# Fitting a minibinder around a leucine on a sensory transduction regulator

A leucine sits on a helix of our target, a sensory transduction regulator from Gammaproteobacteria, surrounded by methionines, alanines and a proline. What should a 73-residue minibinder place against such a surface?

Target sequence: MTTPTKPDRALLERWLRDCHVAFEHCGECEALHIVAIQNLDGVVDSRLFLEHYGLLFTTELEIRPMAMLALTADIGRLSLDYPTLKLFLDIVDDATPQLVIAGVLPAGAGLTSAQCANFLSLTMEGTRQLAAECLDLDYLFPQSSKARSGPSRALH

Starting binder sequence: SAEELRRELKELVVKVGKEDMKRQGIDDPEAFRRMEEFYEEVLKGVPDSKLAAMLKVFQKYQRQQREEERRRQ

Structure prediction before any mutation:
Amino acid sequence: MTTPTKPDRALLERWLRDCHVAFEHCGECEALHIVAIQNLDGVVDSRLFLEHYGLLFTTELEIRPMAMLALTADIGRLSLDYPTLKLFLDIVDDATPQLVIAGVLPAGAGLTSAQCANFLSLTMEGTRQLAAECLDLDYLFPQSSKARSGPSRALH
Amino acid sequence: SAEELRRELKELVVKVGKEDMKRQGIDDPEAFRRMEEFYEEVLKGVPDSKLAAMLKVFQKYQRQQREEERRRQ
Repeated sequence: MTTPTKPDRALLERWLRDCHVAFEHCGECEALHIVAIQNLDGVVDSRLFLEHYGLLFTTELEIRPMAMLALTADIGRLSLDYPTLKLFLDIVDDATPQLVIAGVLPAGAGLTSAQCANFLSLTMEGTRQLAAECLDLDYLFPQSSKARSGPSRALH
Repeated sequence: SAEELRRELKELVVKVGKEDMKRQGIDDPEAFRRMEEFYEEVLKGVPDSKLAAMLKVFQKYQRQQREEERRRQ
């Protein structure tokens, strides 16, 4: 039985290794980049943050401009179908629109490694399924994420 | 004003959408009407704070599509 604790960076990284979630440091932000999700078609970036309130797992999808309004109309349905994820359409001047997919695990009472593993499992599986559905609905640029050089908005 | 931006955005997105449908081989007035009704309804739910950014996204897309057409001629 594991006593709940508020993880620091080192403990969080150990938990990721223990559940076989590969991650990278970019050196430019405090987030851990989640390799398996980052490598999916249409994904710009995938990051796990250690915030004061808990864990924040974000994934950014590159949205085709002509799909932007269709996605706006569909986001309510997607939010219901993926109840563990928060969805936000991020529209920035002169940049390609992005769908931000976020999972949050509050840690005010601390976390166990099992809670973190379950959170990662559910969030990563939901994110993978949502990204695949968006690709199937023609919301994303197919195979476009590898050569992008445009700015991305940093999440805290 | 936000009302002016919303009107301008509606006009642009309908125009760009019609151009895209024609490029896909769809030249059907009823299809255009349904598309216009769809965009009009969706735009009612767009927050005022996002209107300017959305307008610029569609303007950039329109320029890119028209440049592609020019290269084919």

Every structure here is predicted, and every verdict on binding is computed from those models rather than measured.

That leucine is the target's Leu69. At the start, the binder meets it with Val13 from helix 1, with Tyr39, Val42 and Leu43 from helix 2, and with Met54 and Phe58 from helix 3. Helix 3 also reaches a target loop carrying Ile91 and Asp93. Each step edits the binder's baseline, meaning the best design so far.

## Step 1: M54V

Met54 lies in the binder's helix 3. What happens when M54V shortens it?

Result: The variant is a poorer predicted binder, and the baseline stays. Met54 rests against target Met68, Leu69 and Ile91, whereas the valine variant cannot be placed reliably. In this sequence, methionine's reach may be needed to span the target's helix and loop.

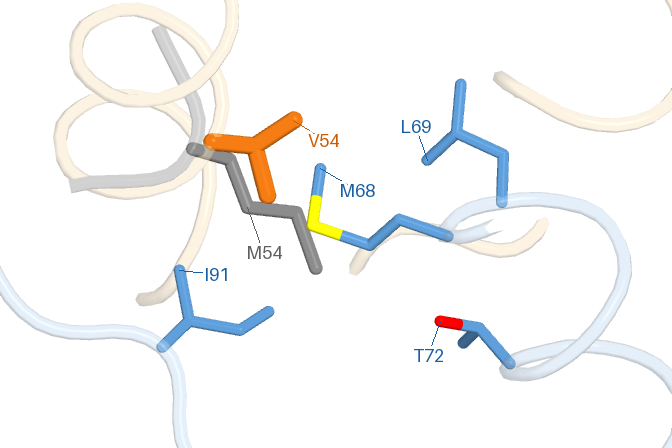
M54V beside target Met68, Leu69, Thr72 and Ile91, with the old side chain in gray, the new one in orange and target residues in blue. In every panel, a dashed line is a polar contact in that particular model; some don't hold up in repeat predictions, and the text doesn't count them.

## Step 2: D20E, V42K, F58I

What if each helix takes an edit, with D20E, V42K and F58I together?

Result: This is a far better predicted binder and becomes the baseline. Binder position 20 still only grazes target Met66. Lys42 keeps valine's contact with target Leu69 and trades Ala73 for Ala70. Phe58 lay against target Met66, Met68 and Leu69, while the smaller Ile58 meets Pro65 and Met68. Less bulk might let helix 3 seat more comfortably, but we cannot credit any one edit.

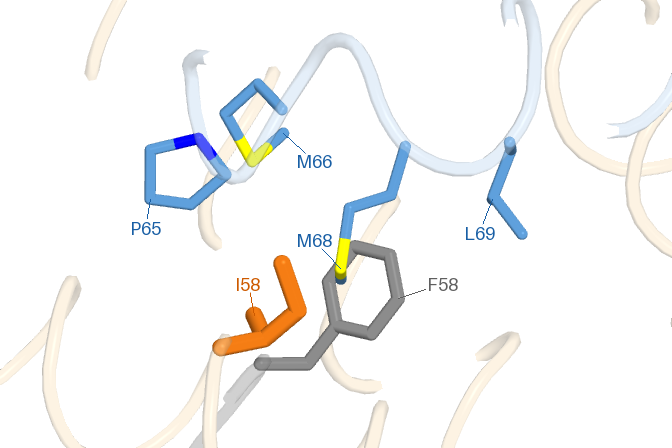
F58I with target Pro65, Met66, Met68 and Leu69.

## Step 3: V13Y, K42F, K56N

How do V13Y, K42F and K56N fare, bringing two rings and an amide?

Result: The predicted effect is strongly negative, so none is kept. In the baseline, binder Val13 touches target Leu69, Lys42 touches Leu69 and Ala70, and Lys56 forms a salt bridge with Asp93. The variant has no dependable bound arrangement. Crowding around the leucine and loss of the charge pair are both plausible causes.

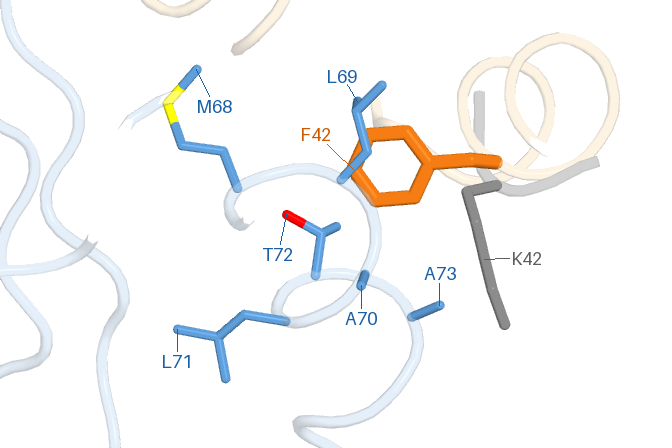
K42F alongside the target stretch from Met68 to Ala73.

## Step 4: V57I

What does one extra carbon do in helix 3, through V57I?

Result: Predicted binding is about the same, and Val57 stays. Ile57 retains valine's contacts with target Pro65, Met68 and Pro97 and adds Ile91, Val92 and Asp93. There seems to be room for it, but touching more residues need not improve a design.

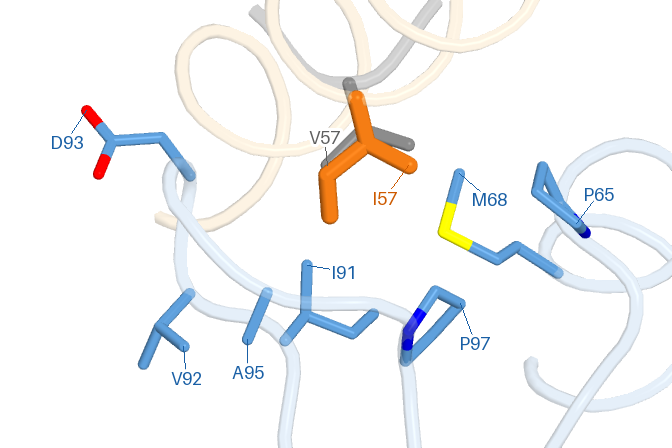
V57I among target Pro65, Met68, Ile91, Val92, Asp93 and Pro97.

## Step 5: Y39E

And if Y39E puts an acid in place of a ring on helix 2?

Result: The predicted effect is neutral, and the baseline is unchanged. Binder Tyr39 leans on target Met66 and Leu69, which Glu39 only brushes. That packing appears dispensable here.

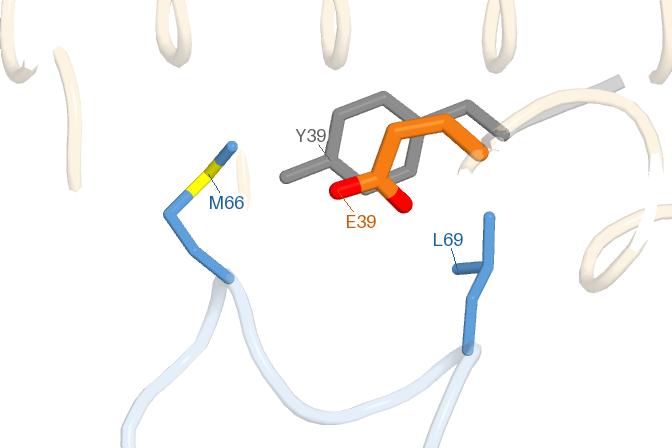
Y39E near target Met66 and Leu69.

## Step 6: A53D

How does helix 3 respond when A53D adds a negative charge?

Result: The variant is expected to bind about as well, and Ala53 is retained. Both side chains contact target Ile91. Perhaps the position is exposed enough for aspartate to keep its charge in water.

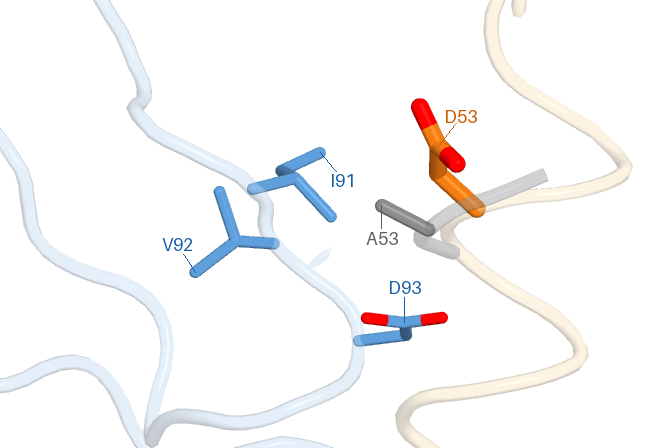
A53D with target Ile91, Val92 and Asp93.

## Step 7: V13Y, V57F, Y61L

What comes of redistributing the aromatic rings with V13Y, V57F and Y61L?

Result: We get a much poorer predicted binder and discard it. In the baseline, Val13 meets target Leu69, while binder Val57 and Tyr61 share target Pro65, the tyrosine also covering Met66. No convincing complex emerges after the edits. A spot that accepts isoleucine at 57 may not accept a ring, although either companion edit could be responsible.

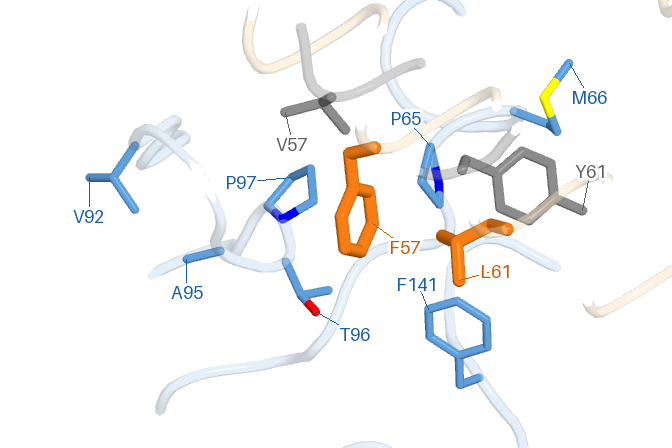
V57F and Y61L around target Pro65, Met66 and Pro97.

## Step 8: E20D

What happens if E20D alone returns helix 1 to its starting sequence?

Result: Predicted binding hardly changes, and we keep Glu20. Either acid just skims target Met66. This suggests that the gain in step 2 comes from position 42, position 58 or both.

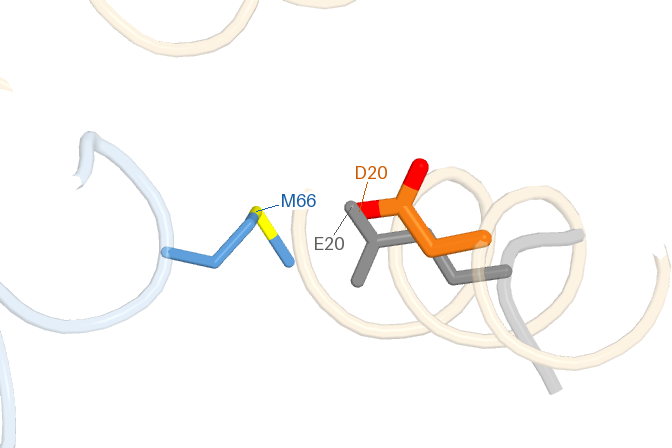
E20D beside target Met66.

## Step 9: K50M

What does K50M do, removing a charge early in helix 3?

Result: The variant is expected to be a stronger binder and becomes the baseline. Lys50 scarcely reaches target Leu89, but Met50 settles against both Leu89 and Ile91. A flexible, nonpolar chain probably suits these greasy neighbours better than a charged one. Elsewhere, binder Val13 loses its contact with target Leu69.

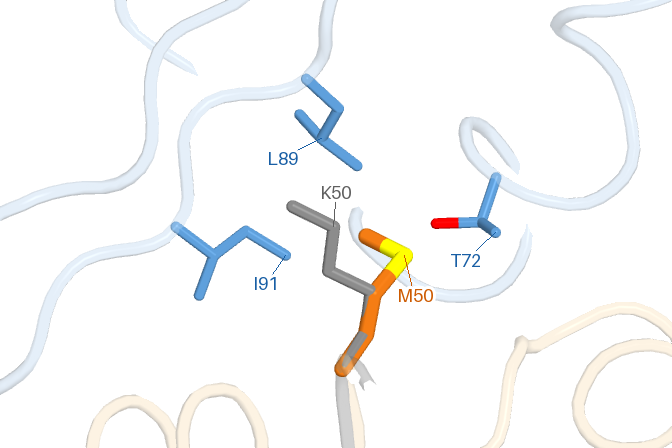
K50M with target Thr72, Leu89 and Ile91.

## Step 10: V16F

How does a larger hydrophobic side chain fare on helix 1, with V16F?

Result: The predicted effect is large and negative, so Val16 remains. Both residues contact target Met66. Binder Val13 gains target Met66 and Leu69, and binder Tyr39 gains Leu69, while binder Met50 leaves Leu89. The ring may push the helices into a less favorable seating despite the added contacts.

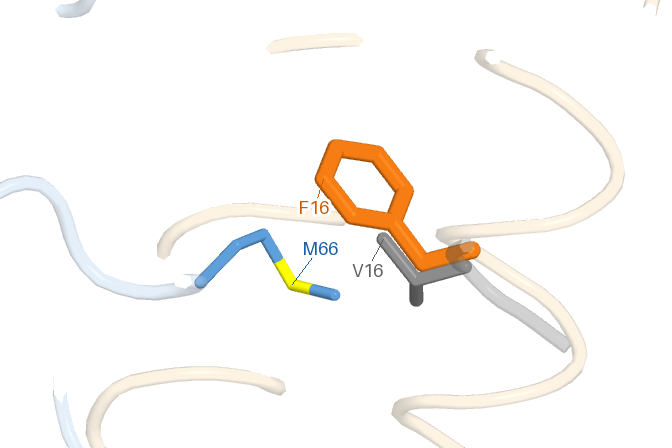
V16F next to target Met66.

## Step 11: E20H

What if E20H replaces the acid on helix 1 with histidine?

Result: A much weaker binder is expected, and the edit is dropped. Glu20's faint touch on target Met66 gives way to no consistent contact, and binder Met50 again loses target Leu89. These small changes do not explain so large a fall. Since aspartate and glutamate both serve, negative charge may matter here.

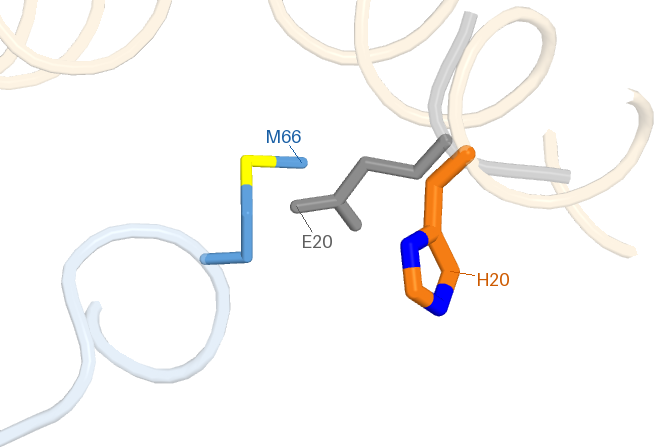
E20H near target Met66.

## Step 12: M54V

What does M54V do in the present baseline?

Result: It gives a better predicted binder, which we carry forward. Met54 contacts target Met68, Thr72 and Ile91, and Val54 exchanges Ile91 for Leu69. Binder Leu9 and Val13 also gain target Leu69, while binder Lys42 shifts from Leu69 to Ala73. Binder Tyr39 gives up target Met66, and binder Met50 gives up Leu89, so that last contact is evidently not essential.

The shorter side chain may let the binder close around the target helix. The same edit has the opposite outcome in step 1, so its value depends on the edits adopted since.

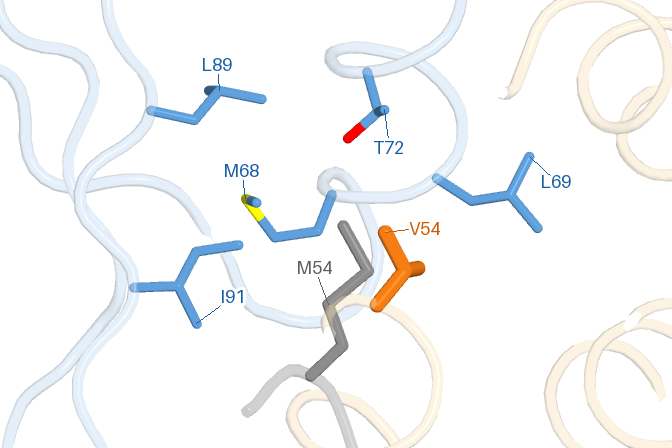
M54V among target Met68, Leu69, Thr72, Leu89 and Ile91.

## Step 13: E20D, K42V, I58F

What happens when E20D, K42V and I58F restore three starting residues?

Result: The design is a far poorer predicted binder and is set aside. In the baseline, Lys42 lies over target Ala70 and Ala73 and now forms a salt bridge with Asp74. Binder Glu20 and Ile58 only graze target Met66, with Ile58 also brushing Pro65. The variant finds no reliable placement. It shares Val54 and Phe58 with the step 1 variant, hinting that they pair badly, though neither step isolates this.

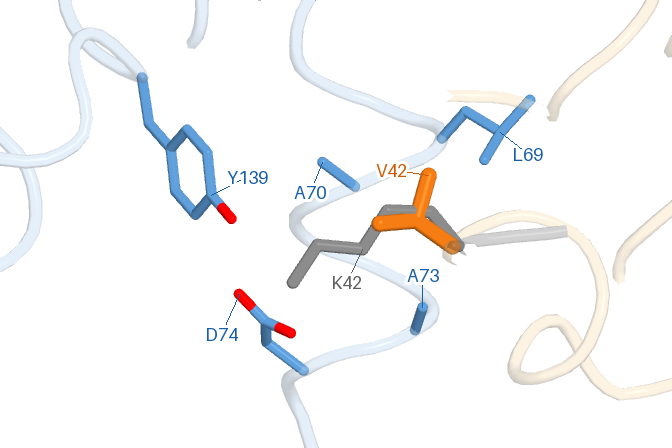
K42V with target Leu69, Ala70, Ala73 and Asp74.

## Step 14: Q24N

What follows when Q24N shortens an amide on helix 1?

Result: There is no appreciable predicted effect, and Gln24 stays. Glutamine only just reaches target His156, and asparagine has no regular partner. This peripheral contact seems to contribute little.

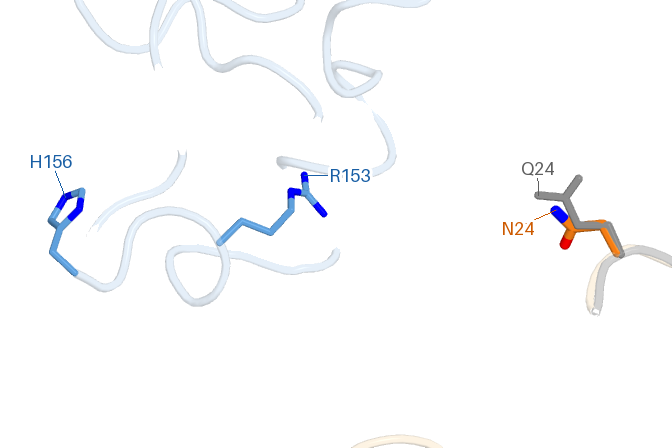
Q24N near target Arg153 and His156.

## Step 15: K42V

How does K42V behave by itself on helix 2?

Result: The variant is expected to be a weaker binder, so Lys42 is kept. Val42 touches target Leu69 and Ala70 but lacks lysine's contact with Ala73 and its salt bridge to Asp74. Binder Phe38, Leu43 and Val46 also lose target Ala70, Leu69 and Thr72, respectively. Lysine probably does two jobs, covering the alanines with its carbon chain and pairing its tip with the acid.

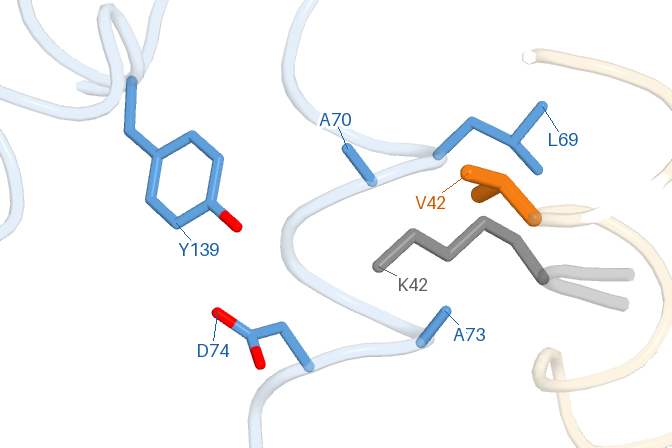
K42V beside target Leu69, Ala70, Ala73, Asp74 and Tyr139.

## Step 16: K42Y

And what about K42Y, which offers a ring with a polar tip?

Result: The predicted effect is sharply negative, and the baseline stands. Lysine's fit against target Ala70, Ala73 and Asp74 is replaced by a complex too uncertain to interpret. Tyrosine cannot supply the positive charge and may be too wide for this helix face. The phenylalanine variant in step 3 agrees, although it carries other edits.

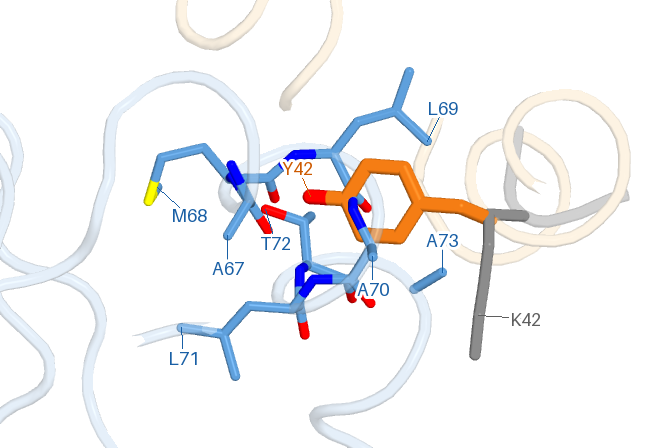
K42Y along the target stretch from Ala67 to Ala73.

## Step 17: P47I

What does P47I do to the loop between binder helices 2 and 3?

Result: It makes a much poorer predicted binder, and Pro47 stays. The proline has only a glancing contact with target Thr72, yet the variant cannot be docked with confidence. Direct contacts do not account for this. Proline's rigid backbone may help hold the two helices in register.

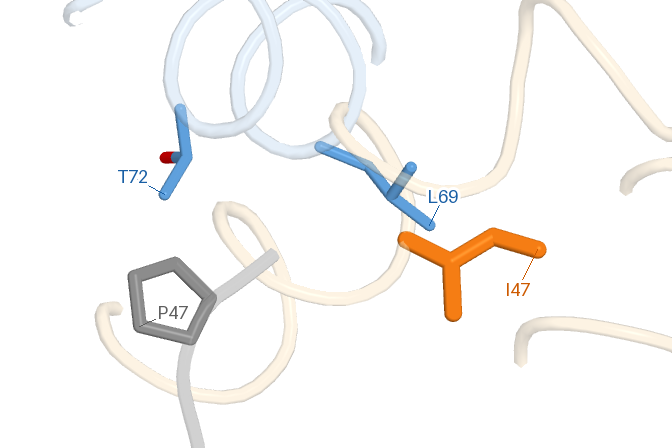
P47I near target Leu69 and Thr72.

## Step 18: E20F, I26Y, M50R

How do E20F on helix 1, I26Y in the following loop and M50R on helix 3 combine?

Result: A far weaker binder is expected, and none of the edits is adopted. In the baseline, Glu20 skims target Met66, Ile26 has no lasting target contact, and Met50 rests on target Thr72. The variant's position on the target is unresolved. Losing the acid at 20 or restoring a positive charge at 50 would fit earlier results, but the three effects cannot be separated.

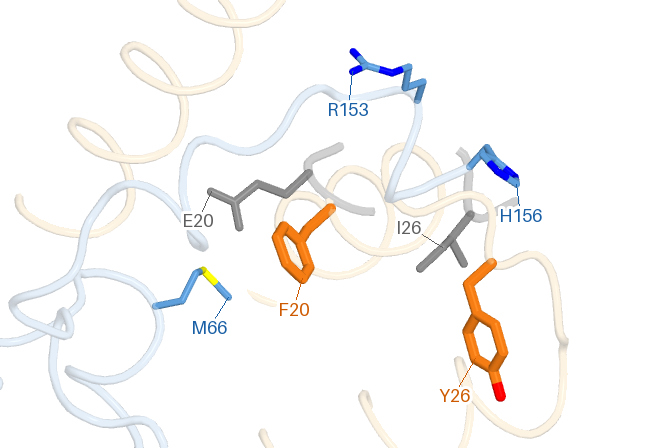
E20F and I26Y with target Met66, Arg153 and His156.

## What does this target want from a binder?

The best design is the one from step 12, carrying D20E, V42K, K50M, M54V and F58I. It is a far better predicted binder than the start, and its interface is modelled with confidence.

Final binder sequence: SAEELRRELKELVVKVGKEEMKRQGIDDPEAFRRMEEFYEEKLKGVPDSMLAAVLKVIQKYQRQQREEERRRQ

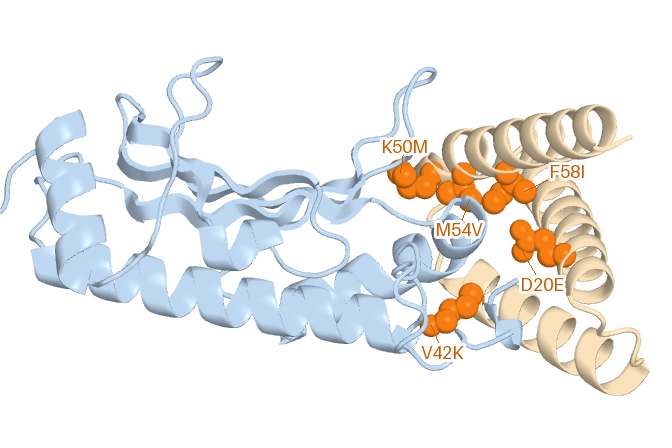
The whole final complex, with the target in pale blue, the binder in pale orange and side chains that differ from the start as orange spheres.

The predictions favor an aliphatic cradle for target Leu69, made from binder Leu9, Val13, Leu43, Val46 and Val54. Valine is preferred at 54 only in the later setting, which includes Lys42 and Ile58. Next to this cradle, binder Val16 and Tyr61 cover target Met66, and either valine or isoleucine at 57 fits against target Pro65, Met68 and Pro97.

Around that core, they favor lysine at binder position 42 to pair with target Asp74, methionine over lysine at 50, an acid at 20 and proline at 47. Binder Lys60 adds a hydrogen bond to the backbone of target Asp93. Binder positions 24, 39 and 53 tolerate the edits tried.

The predictions argue against aromatic rings at binder positions 16, 20 and 42, and less certainly at 13, 26, 57 and 58, where rings are compared only in combination with other edits. On this surface, they favor compact hydrophobic side chains and a well-placed charge over added bulk.